The target is sentrin-specific protease 1-like from Venturia canescens.

Target sequence: MGQEKYPKTHAMNSFFFTRVHLNGHDTVKRWTKKIDIFLFDLILVPVHLGNHWCLIVIRMNEKEIHYYDSLKGDRTRYLDSMLKYLVAEAKEKKRKEIIPQEWKLTIKKEIPVQENNYDCGVFVCTYAEHITADRIMKFSQKEMANLRIKIKGELKEGKLREAGETMG

Starting minibinder: MSEISAEELGERIAKVPKQRMQLDEAFELMVARGSRRELKEPFPPTEEARLAYYLKSLDKEDILELVRQAIAEAREEREEEQ

Predicted starting complex, target first:
Amino acid sequence: MGQEKYPKTHAMNSFFFTRVHLNGHDTVKRWTKKIDIFLFDLILVPVHLGNHWCLIVIRMNEKEIHYYDSLKGDRTRYLDSMLKYLVAEAKEKKRKEIIPQEWKLTIKKEIPVQENNYDCGVFVCTYAEHITADRIMKFSQKEMANLRIKIKGELKEGKLREAGETMG
Amino acid sequence: MSEISAEELGERIAKVPKQRMQLDEAFELMVARGSRRELKEPFPPTEEARLAYYLKSLDKEDILELVRQAIAEAREEREEEQ
């Protein structure tokens, strides 16, 4: 029985996690004043720390937090910070208490990795696209240059291009 | 060590926010594509307009982080050129 599934997805900006990780929930509680993140299936959290991009994904229904790093980094403390944020946000929103022991925190290992020092941002964006589409990640370093061109063109036009299109 | 001119520092301070904006925009666009959603708002058509909009969305601490990043990158580049 094949069913099309449209997970509700919310993405944070790239400053959110830095504030949470370094200064705690109080510094970002205004950022979710108009949004209840617990109504979403996926929360995507792009992370820019240490001159490196990586991605945290919260799977709300599964009670899982995943870490994706195209340089194969292992940032257990980032996952801990994210779980602490969820506990505090649930309290702030007067939602059901989040019990940390029920949550699974995972460093994702079998993912495409970058082969240089400068493509981590494009990898993070590509991870996010595949995760939200529930697609197996079959891309590699070879696609990154073309993806940069495609994304740049889409930003200039202010709209999404159809799959497979390139600029020029 | 030579001093960085005010003009040179200003150019680097402008560069980092543009790079950060472009990654945030790309991320939002790719998430929209994967989740099969339209963007909530179309991106402004020029890079200048997008940058102005982006900077207005940031609070003081985020702006200070961008400035600190620009200064650190300028110092790193100068050391590499020696």

All structures and binding outcomes here are computed estimates, and none has been measured.

Is D24->R + F27->L + M30->L bad news for binding? Yes, predicted binding suffers badly, and no reliable complex emerges. In the starting design, our first reference, the binder's first helix hydrogen-bonds to target S14 through D24, nestles F27 into a hydrophobic patch including L44, P46 and V124, and rests M30 against C125 and I151. Leucine may underfill the space around F27, but no mutation can be blamed alone.

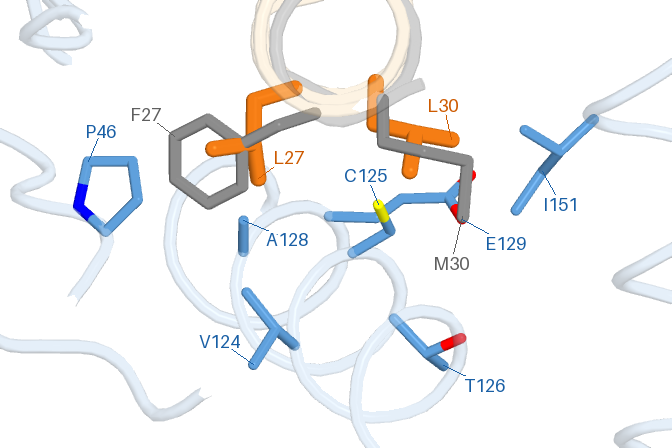
F27->L and M30->L near target P46, V124, C125 and I151, with old side chains gray, new ones orange and target residues blue. In every panel, a dashed line is a polar contact in that particular model; only those that persist from model to model count as bonds in the text.

Does L23->S + E25->G + S35->R rate as positive, negative or null for affinity? Strongly negative, by prediction, again without a dependable pose. In the reference, L23 lies against target W53 and G121, E25 meets L155, and S35 only grazes the surface. Small, polar serine plausibly sacrifices hydrophobic contact, while arginine may crowd position 35.

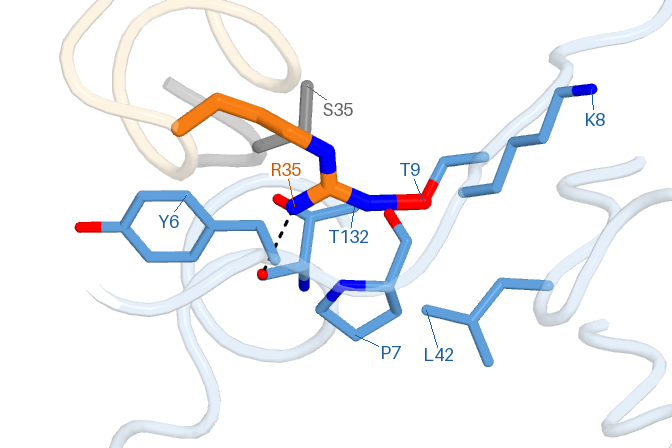
S35->R near target Y6, T9 and T132.

Does L23->F leave the target bound more firmly than the reference does? Yes, more firmly in the model, and it becomes the reference. Phenylalanine keeps leucine's contacts with target W53 and G121 and adds S14, P46, V124 and C125, while binder A26 now meets target I151. The broad ring apparently fills a hydrophobic pocket that leucine only partly occupies.

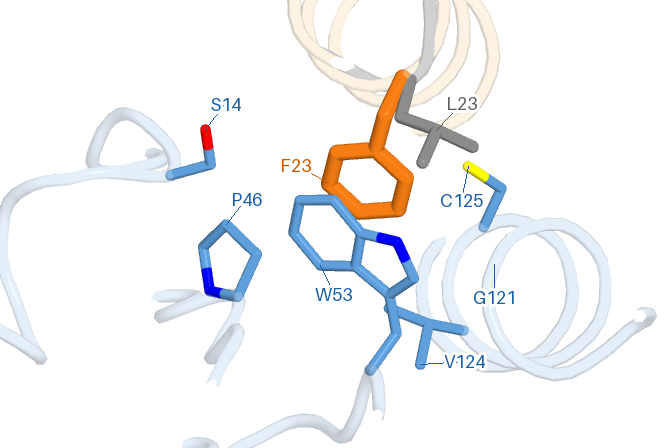
L23->F among target S14, P46, W53, G121, V124 and C125.

Is binding gained or reduced with M30->G + D62->M? Gained, the prediction says, and both mutations carry forward. Glycine gives up methionine's packing on target C125, T126, E129 and I151. In the binder's third helix, M62 trades aspartate's salt bridge with target R19 for contact with W31, while still touching F15. Methionine suits those aromatic neighbors, and glycine may relieve crowding, but their shares are unknown. A few contacts elsewhere disappear, including D24's hydrogen bond to the backbone of target S14.

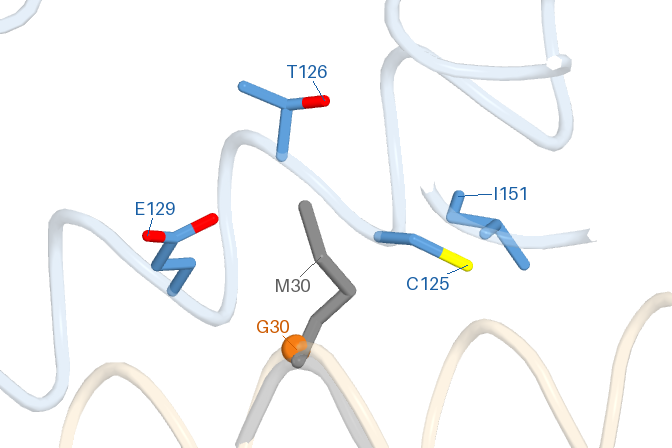
M30->G beside target C125, T126, E129 and I151.

Does R33->W + D59->E + Q69->N spell trouble for binding? Yes, predicted binding falls sharply. Tryptophan touches target E129 and L160 but cannot replace arginine's salt bridges with E129 and E154. E59 leaves target R19 to hydrogen-bond with W31, and the shorter N69 loses contact with H48. The lost charge pairs are a plausible cause, though the effects are entangled.

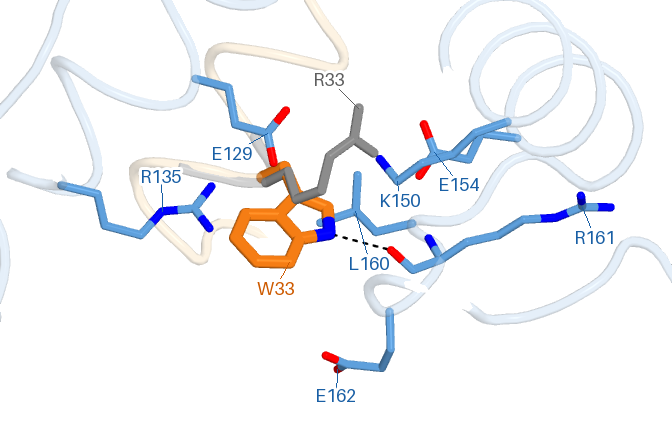
R33->W near target E129, K150, E154 and L160.

How does D59->I rate for affinity: positive, negative or null? Null, most likely, in this model, so the reference stays. This binder loop position exchanges its salt bridge with target R19 for hydrophobic contact with W31, and binder R20 regains target H48. Either the gains offset the loss or that bridge contributes little.

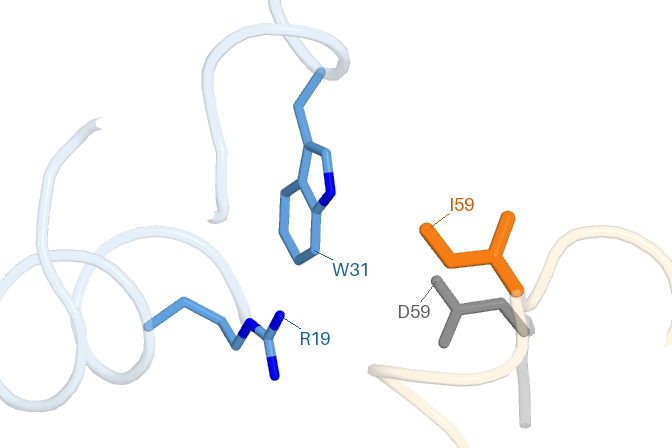
D59->I beside target R19 and W31.

Would V31->P + E61->I hold the target more firmly than the reference? No, far less firmly by prediction, with no trustworthy placement of the binder. In the reference, V31 only brushes target L44 and its neighbors, and E61 rests against R19. Proline lacks the backbone amide hydrogen a helix needs, so distortion of the first helix is a reasonable suspect, although isoleucine may contribute.

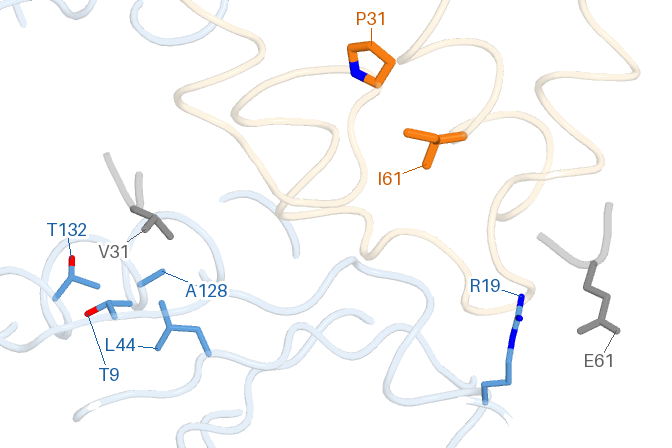
V31->P and E61->I, with the variant laid onto the earlier design's pose, near target R19, L44 and A128.

Does binding rise or fall with F23->L + G30->R + M62->Q? It is predicted to fall. Leucine retreats to target W53 and G121 alone. R30 forms salt bridges with target E129 and E154 but lies near the positive K150, and Q62 still touches F15 and W31 with a more polar side chain. The new bridges do not rescue the design, and since phenylalanine helps on its own, its removal probably explains part of the decline.

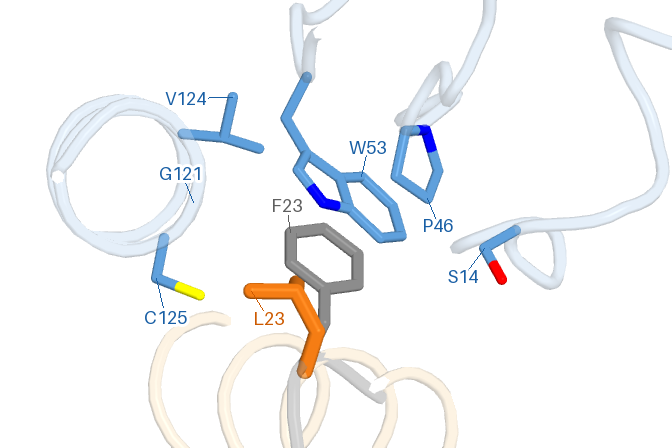
F23->L among target P46, W53, G121 and V124.

Is R33->N + G34->V + R50->I bad news for binding? Yes, computed binding suffers greatly, and the model finds no convincing complex. In the reference, R33 pairs with target E129 and E154, G34 makes a backbone hydrogen bond with A133, and R50 skims L155. Asparagine is short and uncharged, and valine adds bulk where the backbones meet, so either could unsettle this end of the helix.

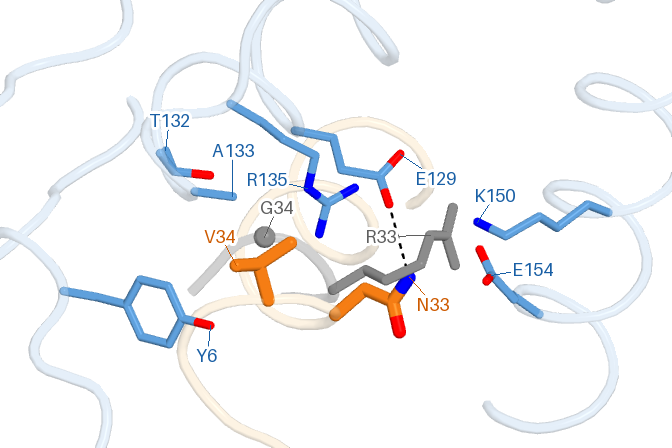
R33->N and G34->V near target E129, T132, A133 and E154.

Would you rate P17->I + A52->K + E80->A positive, negative or null for affinity? Positive, according to the prediction, and this becomes the reference. None of these positions touches the target consistently, before or after. Elsewhere, binder L29 regains target E154 and A32 meets L160. Replacing a proline might let the first helix settle better, but the contacts do not reveal the cause.

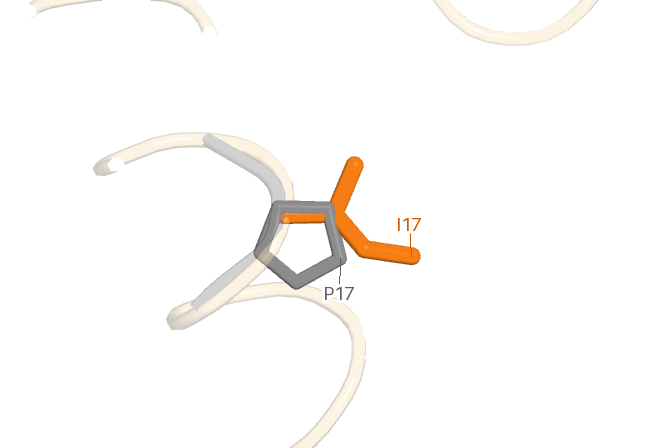
P17->I, with no target residue close enough to draw.

Does D24->E + Y53->E give a firmer hold than the reference? No, the modelled hold is about as firm, and neither mutation is kept. Glutamate preserves the hydrogen bond to target S14 and adds some packing there, while binder S35 gains a backbone hydrogen bond to target T132. Binder position 53 has no lasting target contact either way. Position 24 seems to accept either acidic side chain.

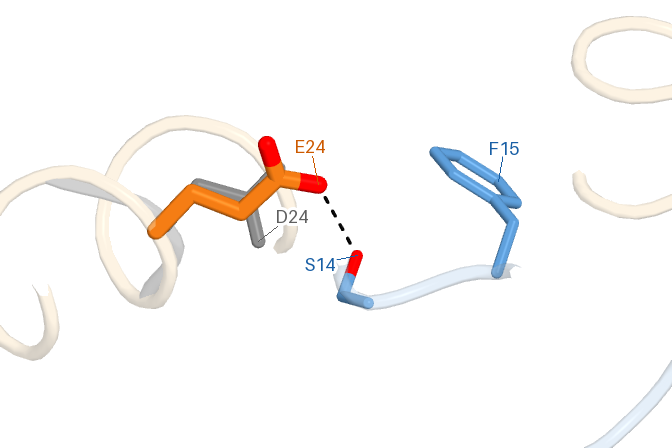
D24->E beside target S14 and F15.

Is binding gained or reduced with R33->Q + Y54->L? Reduced, as computed. Glutamine hydrogen-bonds to target E154 and still touches E129, but both salt bridges vanish. L54 loses tyrosine's faint contact with target F15. Every trial replacing R33 fares worse, suggesting that its charge matters despite the nearby target K150, though it never changes alone.

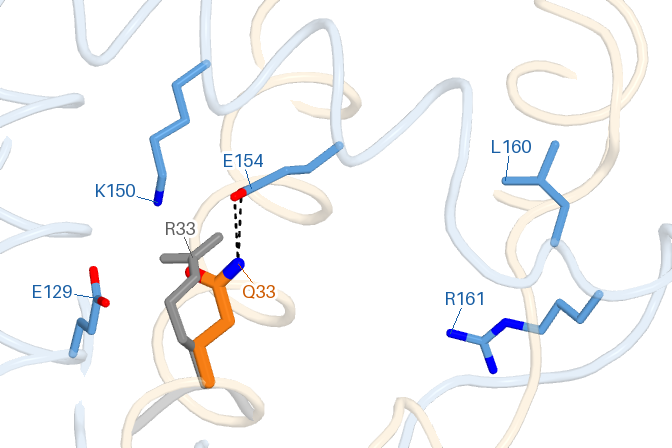
R33->Q near target E129, K150 and E154.

Is E47->L bad news for binding? No, the predicted news is neutral, and the reference stands. Neither glutamate nor leucine at this position in the binder's second helix makes lasting contact with the target, so the new hydrophobic side chain seems to have nothing there to grip.

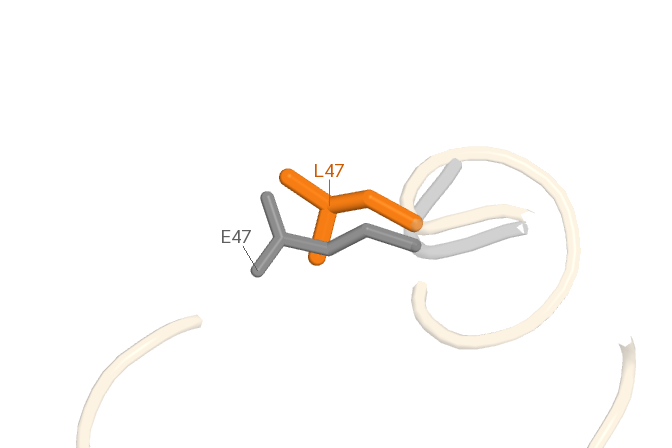
E47->L, with no target residue near enough to show.

Is G34->V + E65->D positive, negative or null for affinity? Negative, the model suggests. Valine touches target Y6, E129, T132 and A133, but the backbone hydrogen bond to A133 is gone. D65 trades packing on target F15 and T18 for a salt bridge with R19. Binder L29, V31 and A32 each lose a contact too, as though valine props the helix away, although D65 may share the responsibility.

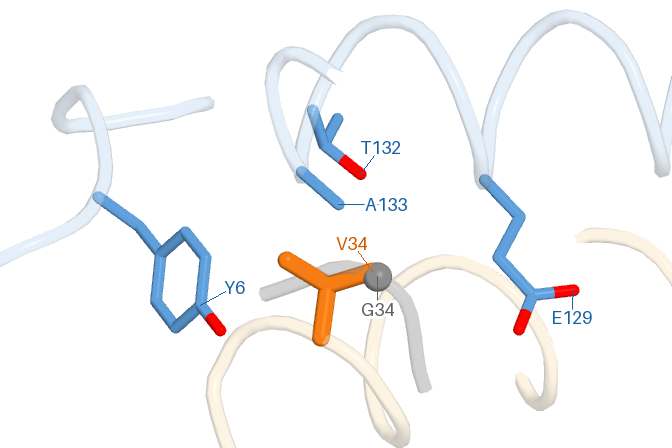
G34->V against target Y6, E129, T132 and A133.

Does E25->G + V31->L leave the target more firmly bound than the reference does? No, about as firmly by prediction, so the reference remains. Leucine touches target L44 as valine does, while glycine nearly loses L155. Binder F43 gains target G158, but A26 loses I151 and G34 loses its backbone bond to A133. That bond thus looks dispensable here, and E25->G is unlikely by itself to explain the second trial's collapse.

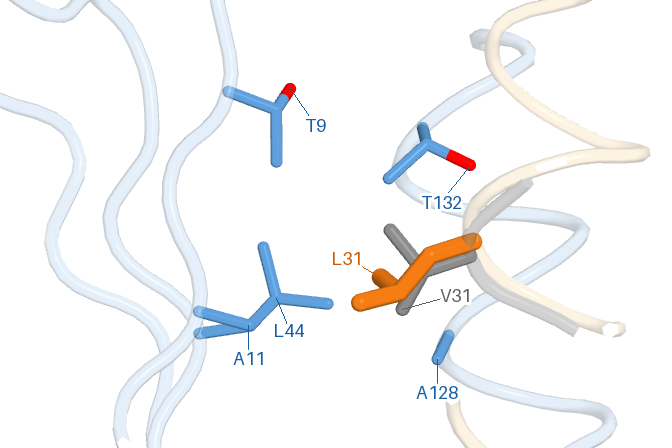
V31->L near target A11, L44 and A128.

The best design overall carries P17->I + L23->F + M30->G + A52->K + D62->M + E80->A. Its modelled interface is confident, and its predicted binding is far better than the start's.

Final sequence: MSEISAEELGERIAKVIKQRMQFDEAFELGVARGSRRELKEPFPPTEEARLKYYLKSLDKEMILELVRQAIAEAREEREAEQ

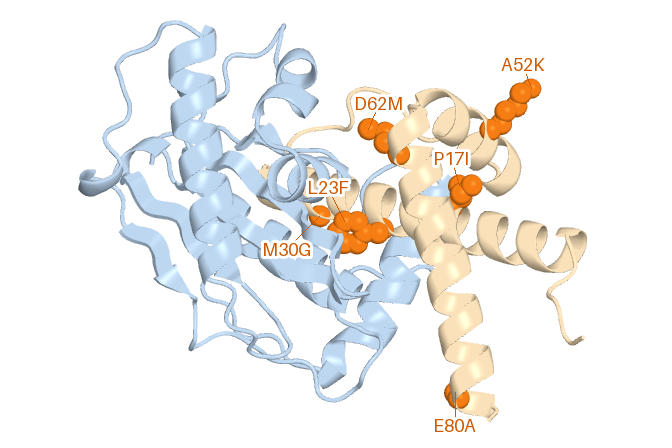
The whole final complex, with the target pale blue, the binder pale orange and side chains that differ from the start as orange spheres.

The predictions favor a first helix that fills the target's hydrophobic surface around L44, P46, W53, V124 and C125 with aromatic rings at binder positions 23 and 27. F23 is the only gain traced to a single mutation, while F27's importance is inferred from its contacts and one combined trial. They also favor an acidic residue at 24 for target S14, arginine at 33 for target E129 and E154, and glycine at 34, close to the target backbone. At a second patch, binder L58, M62 and L66 offer hydrophobic side chains to target F15, with M62 also reaching W31. That methionine and G30 are supported as a pair.

Binder positions 25, 47, 53 and 59 look more forgiving. The predictions argue against shrinking the aromatic anchors, removing the charge at 33, adding bulk at 34 or putting proline at 31, though most of these warnings come from combined mutations. Nor do they reliably reward extra salt bridges gained at the expense of packing.